Designing a minibinder against a DUF1654 domain-containing protein

The target was a DUF1654 domain-containing protein from Pseudomonadaceae.

Target sequence: MDQLMFASPLSPPSPFPSPTATRFDLLTQRIHRQVNSSAAQERRRTVISRLPGERVDDWDKLLDQLEVEESVRLTRLDGGAIQLCWTNQHRSCHT

Starting binder sequence: SREAIEEVLRRFRAALKPGDPESEMRARIVRKMLRRGQSANELLDAAVRFLRRKGVEVPLEPGPYNLSEDEARLIYDVLRAWAAAN

Here is the predicted structure of the unmutated complex.
């Protein structure tokens, strides 16, 4: 019932792709889909990385947006990948 | 070097504009990092990466860094003061 799937500063994705989506929008949509995958939601963690063709500036902006959320934890891994973890608000409330 | 760290921190504070939503978000992130006890290495790396994203010249590349105790203290002191004021 209290399944906040994850705390994210990102707007909920539109079910319809925008014909004028920016590179940043496409990156955000890709990460949002990965975070909302069944596997990531079950584990409350996933490893994300920047793909070729994605701008470093967009990547860093996305990481900032994720990191602003108190329930989100980013851990920088060797090779530049990011372990993204999040908790339900229950764990934050109980500690 | 200490001089390079001081320059990064000065440019970091100068790049943030009063009333700017991105500056407010950055302040929240820095305050969160300080509360969690994240290392001076992580804090400096975050500042350098922010400045590069803004197109600001920086005398350091993204981390990790070989920081002395005095350099780490400088980073914490400056960022705590900045975060408290913002």
């Amino acid at each position: 019932m209290d399944q906040l799937m994850f705390a994210s500063p990102l707007s909920p994705p539109s079910p319809f792709p925008s014909p004028t989506a920016t590179r940043f929008d496409l990156l955000t949509q890709r990460i949002h889909r990965q975070v909302n995958s069944s596997a990531a939601q079950e584990r409350r963690r996933t490893v994300i990385s920047r793909l070729p063709g994605e701008r470093v500036d967009d990547w860093d902006k996305l990481l900032d947006q994720l990191e602003v959320e108190e329930s989100v934890r980013l851990t920088r891994l060797d090779g530049g990948a990011i372990q993204l973890c999040w908790t339900n608000q229950h764990r934050s409330c109980h500690t | 070097s200490r001089e390079a760290i001081e320059e990064v921190l000065r440019r970091f504070r100068a790049a943030l504009k009063p009333g700017d939503p991105e500056s407010e978000m950055r302040a929240r992130i820095v305050r969160k990092m300080l509360r969690r006890g994240q290392s001076a290495n992580e804090l400096l790396d975050a500042a350098v990466r922010f400045l590069r994203r803004k197109g600001v010249e920086v005398p350091l590349e993204p981390g990790p860094y070989n920081l002395s105790e005095d350099e780490a203290r400088l980073i914490y002191d400056v960022l705590r003061a900045w975060a408290a004021a913002n």

All structures and effects on binding described here were computed from models of the complex, not measured.

Step 1 combined R28L and K32R. Taken as a pair, these mutations were predicted to bind the target less tightly than the parent sequence, the best design so far. In the binder's second helix, R28 had rested against target V68, while K32 had hydrogen-bonded to the backbone of target E67, E69 and V72. The variant could not be placed reliably on the target, and the loss could not be assigned to either mutation. Both were discarded.

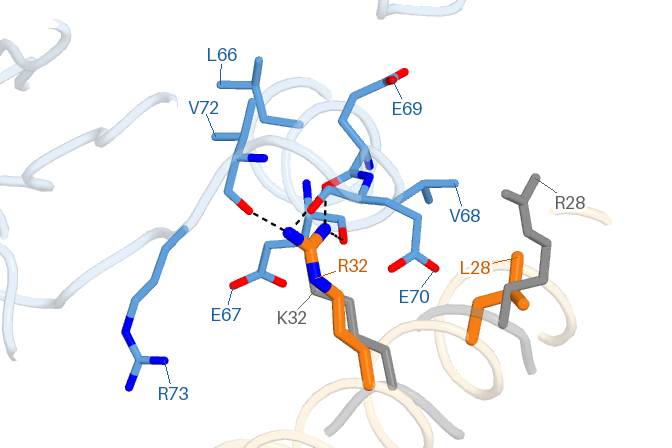
R28L and K32R near target E67, V68, E69 and V72, with old side chains in gray, new ones in orange and target residues in blue. Each close-up shows one of several predicted models, with close polar atoms joined by dashes; the text counts only contacts that most of the models share.

For M25D, in step 2, the model expected binding to fall. Binder M25 had packed against target V68, and no dependable arrangement emerged with aspartate. A short, charged side chain was probably a poor partner for a nonpolar valine set among acidic residues. M25 stayed.

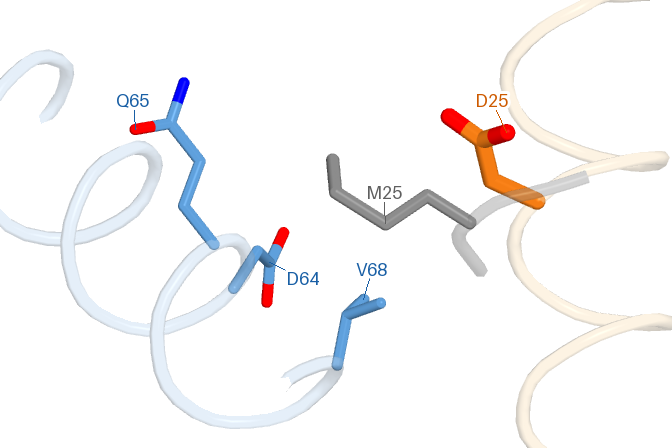
M25D with target D64, Q65 and V68.

Once D45I and A47I were made in step 3, the modelled binder gripped the target more loosely than the parent sequence did. In the binder's third helix, D45 had formed a salt bridge with target R76, whereas A47 had no consistent partner. Isoleucine could not supply that charge, a plausible cause of the loss, but the variant's position was uncertain and A47I may also have contributed. Neither was kept.

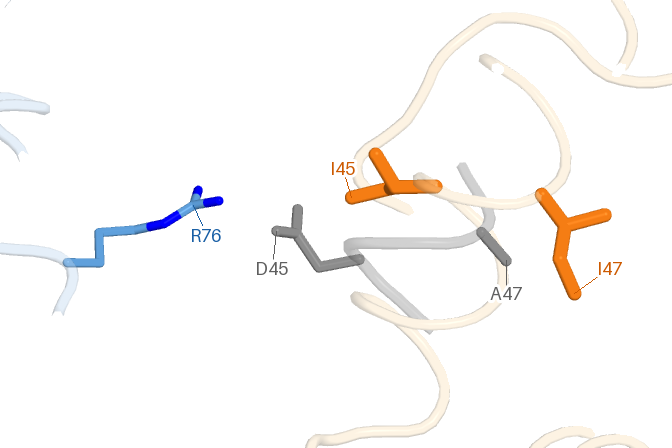
D45I and A47I with target R76.

Step 4 tried I29Y, and this variant was expected to bind more weakly than the parent sequence. Binder I29 had nestled against target D64, E67 and V68, along one face of a helix. The tyrosine ring may have been too large for that space, although there was no trustworthy structure to confirm a clash. The mutation was dropped.

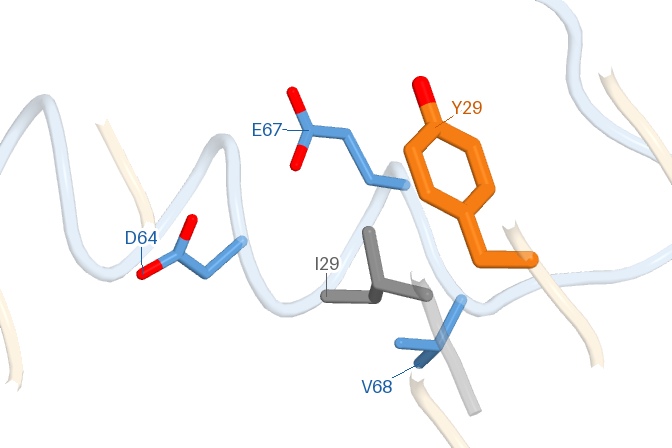
I29Y with target D64, E67 and V68.

Taken alone, I29M in step 5 was predicted to bind less tightly than the parent sequence. The model could not settle whether methionine reached target D64, E67 and V68 as isoleucine had. Since methionine is nonpolar too, but flexible and unbranched, the result suggested that shape mattered here as well as hydrophobicity. I29 remained.

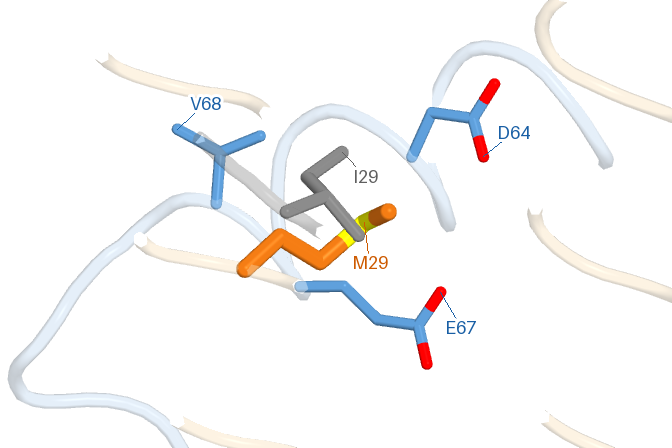
I29M beside target D64, E67 and V68.

For I29A, in step 6, the model expected binding to decline, and the parent sequence stood. No clear docking emerged, but a lone methyl group would presumably cover less of the target helix than isoleucine had. Together with the tyrosine and methionine results, this pointed to a site with a narrow preference for size and shape.

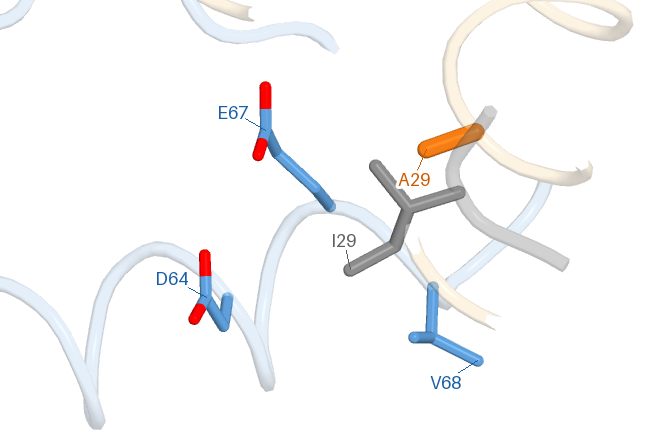
I29A with target D64, E67 and V68.

With M25A in step 7, the binder's predicted grip was looser than that of the parent sequence, so M25 was retained. The complex was again poorly defined. Alanine shortened the side chain that had reached target V68 without adding a charge, which implied that charge alone had not explained M25D. Nonpolar bulk at binder position 25 seemed useful in itself.

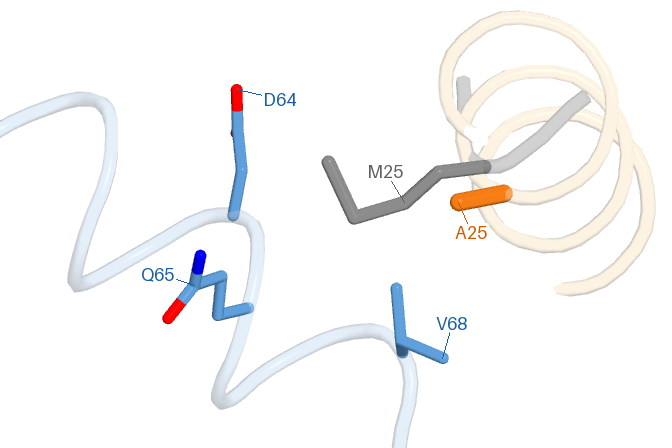
M25A with target D64, Q65 and V68.

Step 8 paired R35E with R53E, and the computed consequence for complex formation was a loss. Binder R35 had formed a salt bridge with target E70, and binder R53 had formed one with target D64 while lying against D60 and K61. Glutamates probably turned attraction into repulsion on this acidic surface. The variant's placement was unreliable, however, and the two effects could not be separated. Both mutations were set aside.

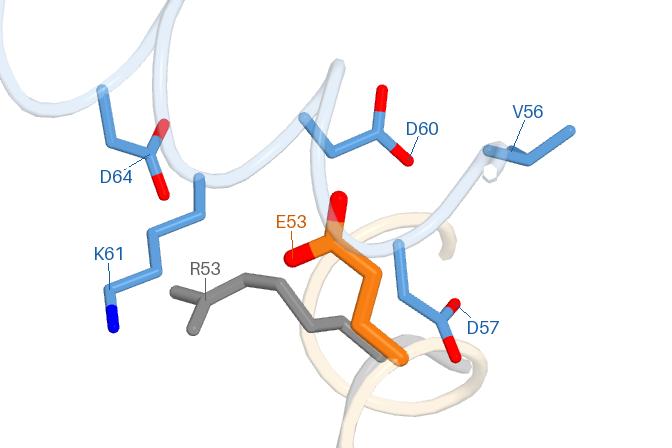
R53E, with the variant laid onto the earlier design's pose, near target D60, K61 and D64.

Step 9 tried R28N, which was expected to bind about as tightly as the parent sequence. Binder R28 had leaned on target V68, and where asparagine sat was unclear, so the contacts did not explain the tie. It hinted that arginine was not essential here, but with no gain the parent sequence stayed unchanged.

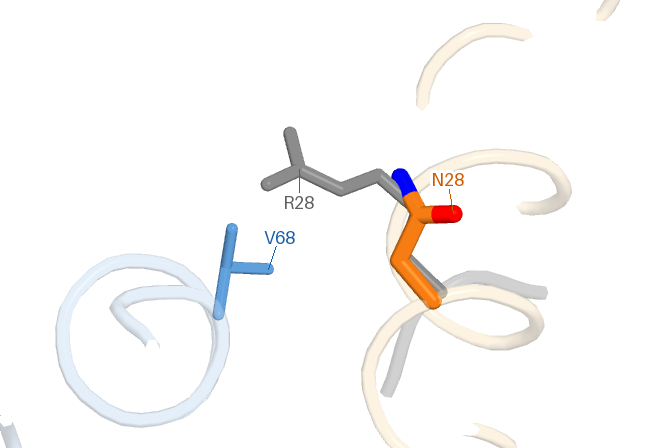
R28N with target V68.

On its own, A46R in step 10 was predicted to bind far more tightly than the parent sequence. Binder A46, in the third helix, had made no regular contact with the target. Arginine reached across to pack against target E67, form a salt bridge with it and hydrogen-bond to the backbone of target L74. It also came near the like charge of target R76, a cost that the new interactions apparently outweighed. An unused position had joined the interface, and the variant became the parent sequence.

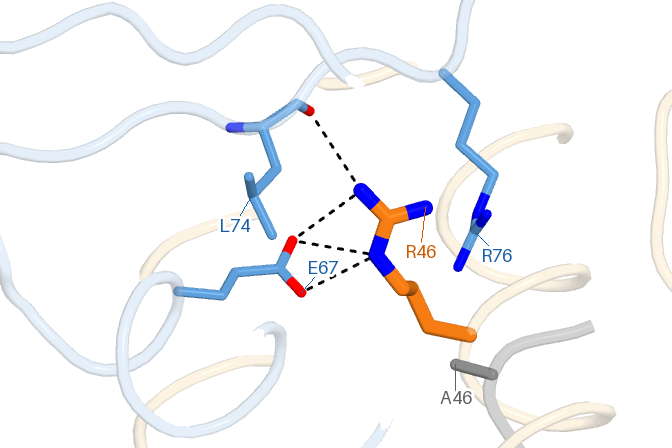
A46R with target E67, L74 and R76.

For R26M with P64D, in step 11, the model expected binding to fall. Binder R26 had formed a salt bridge with target D64, which methionine only grazed. The binder's own position 64, in a loop, had no stable target contact as either proline or aspartate. Elsewhere, binder M25 gained packing against target Q65, but binder R46 lost its packing against target E67 and its hydrogen bond to the L74 backbone. The missing salt bridge was a likely cause, though an indirect effect of P64D could not be excluded. Neither mutation was carried forward.

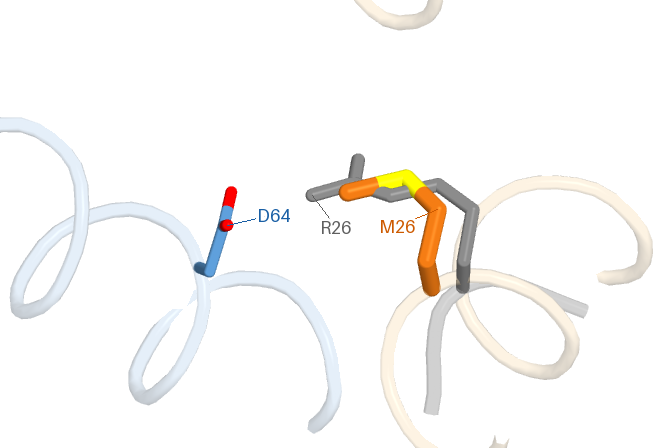
R26M with target D64.

Once K32R was made by itself in step 12, the modelled binder held the target far more loosely than the parent sequence did. Binder K32 had hydrogen-bonded to the backbone of target E67, E69 and V72 and packed against E67 and E70. With arginine, no convincing complex was found. Since the charge was unchanged, geometry was the likely explanation: the compact tip of lysine may have fitted among backbone carbonyls where a broad, flat guanidinium group could not. K32 stayed, and its replacement became the main suspect for step 1.

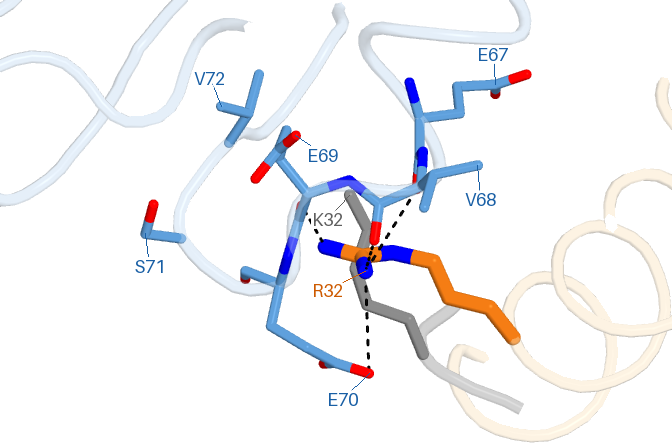
K32R with target residues E67 through V72.

Step 13 introduced E42W, and the predicted effect on complex formation was a gain. Binder E42 had only brushed target L74. Tryptophan packed against target L63, L74, R76 and I82 and hydrogen-bonded to E67. The indole seemed well suited to this patch, offering a broad face to the nonpolar side chains and an NH group to the nearby acid.

The surrounding contacts shifted too. Binder M33 now touched target E67, binder R36 formed a salt bridge with target E70, and binder Q38 hydrogen-bonded to the backbone of target L74. Binder R46 gave up its contacts with target E67 and L74. E42W joined A46R in the parent sequence.

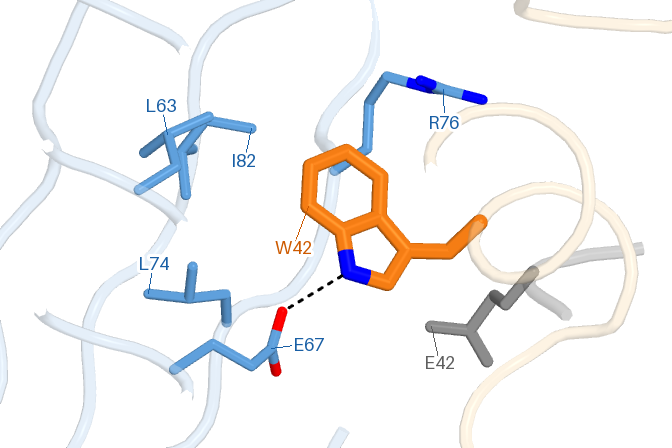
E42W with target L63, E67, L74, R76 and I82.

Step 14 combined M25D and I29H, and the variant was expected to bind far more weakly than the parent sequence. Binder M25 had lain against target D64, Q65 and V68, and binder I29 against target D64, E67 and V68. The new side chains could not be located with confidence. Making both positions polar probably spoiled the packing around target V68, in line with the earlier losses at each, although the share due to histidine was unknown. Both were discarded.

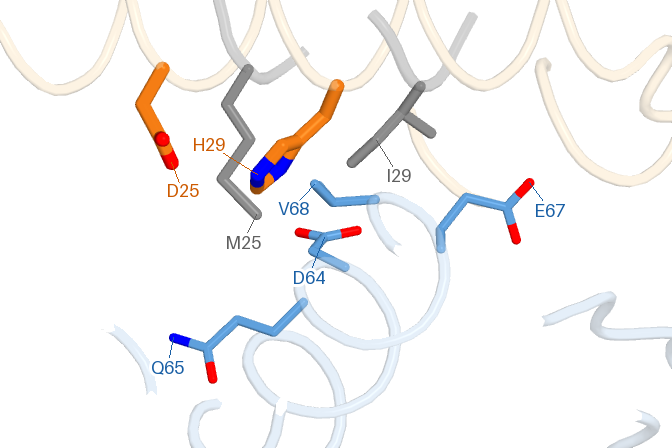
M25D and I29H with target D64, Q65, E67 and V68.

Taken together, M25F and R26K in step 15 were predicted to bind more tightly than the parent sequence. Phenylalanine touched target D64, Q65 and V68, as methionine had, and lysine preserved the salt bridge to target D64. Binder Q38 gained a hydrogen bond to target E67 and binder R53 came to rest against target D57, while binder R49 lost a salt bridge with target D60. A rigid ring may have covered the target helix better, but neither mutation was tested alone, so neither could take the credit. Both entered the parent sequence.

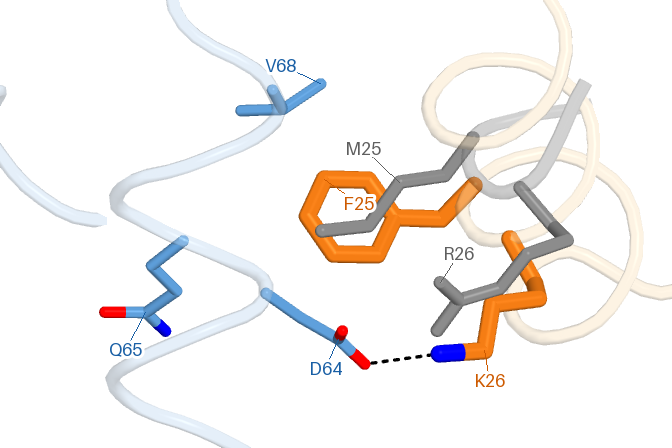
M25F and R26K with target D64, Q65 and V68.

For I29A, tried on this new parent sequence in step 16, the model expected binding to fall sharply. Alanine still touched target E67 but no longer reached D64 or V68. Binder F25 also lost its packing against target D64, and binder Q38 its hydrogen bond to target E67. New salt bridges, from binder K32 to target E67 and binder R49 to target D60, evidently did not compensate, nor did packing of binder K26 against target D64. This supported the inference that a close fit at position 29 mattered, and isoleucine was kept.

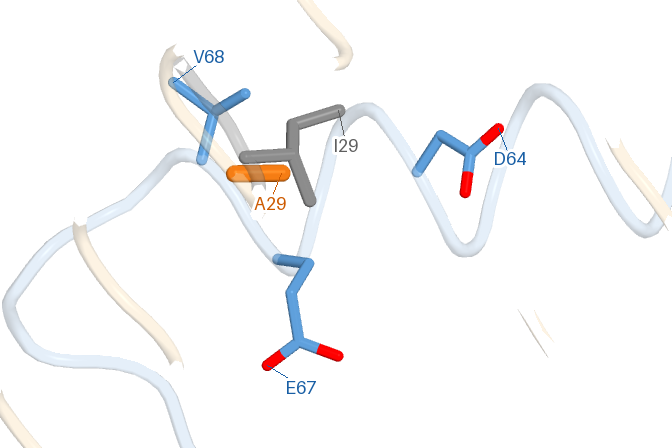
I29A beside target D64, E67 and V68.

Once R46H was made in step 17, the predicted grip was far looser than that of the parent sequence. By then binder R46 had found new partners, forming salt bridges with target D60 and D64, hydrogen-bonding to the D60 backbone and packing against L63. Histidine made only glancing contact with target D64. The salt bridges from binder K32 and R49 seen in step 16 reappeared, while binder Q38 lost its bond to target E67 and binder R53 its contact with target D57. Shorter and mostly uncharged, histidine probably lacked both the reach and the charge for this site, as the original alanine had. R46 stayed.

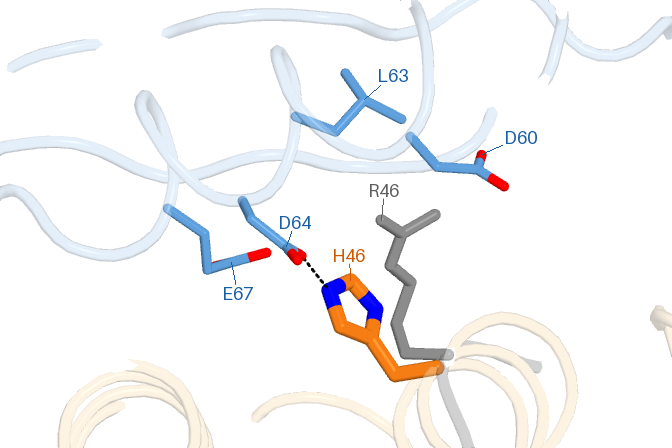
R46H with target D60, L63, D64 and E67.

The best design overall came from step 15. It carried M25F, R26K, E42W and A46R, and was predicted to bind far better than the starting binder.

Final binder sequence: SREAIEEVLRRFRAALKPGDPESEFKARIVRKMLRRGQSANWLLDRAVRFLRRKGVEVPLEPGPYNLSEDEARLIYDVLRAWAAAN

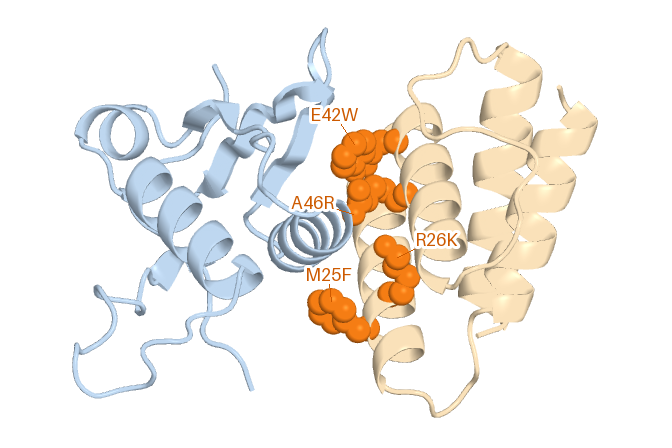
The whole final complex, with the target in pale blue, the binder in pale orange and the side chains that differ from the start as orange spheres.

The predictions favored a binder that met this acidic surface with positive charges and covered its nonpolar patches closely. On the binder's second helix, that meant a large nonpolar residue at 25 and isoleucine at 29 over target V68, and lysine at 32 against the target backbone. Positive residues at binder positions 26, 35 and 36 paired with target D64 and E70, though none was tested singly. On the third helix, the predictions favored tryptophan at 42 against target L63, R76 and I82, and arginine at 46 beside target D60 and D64, with binder D45 retained opposite target R76.

They disfavored alanine or aspartate at binder position 25, every replacement tried at 29, arginine at 32 and histidine at 46. Less certainly, because the evidence came from paired mutations, they also argued against removing the charge at 26 or 45 or reversing it at 35 and 53.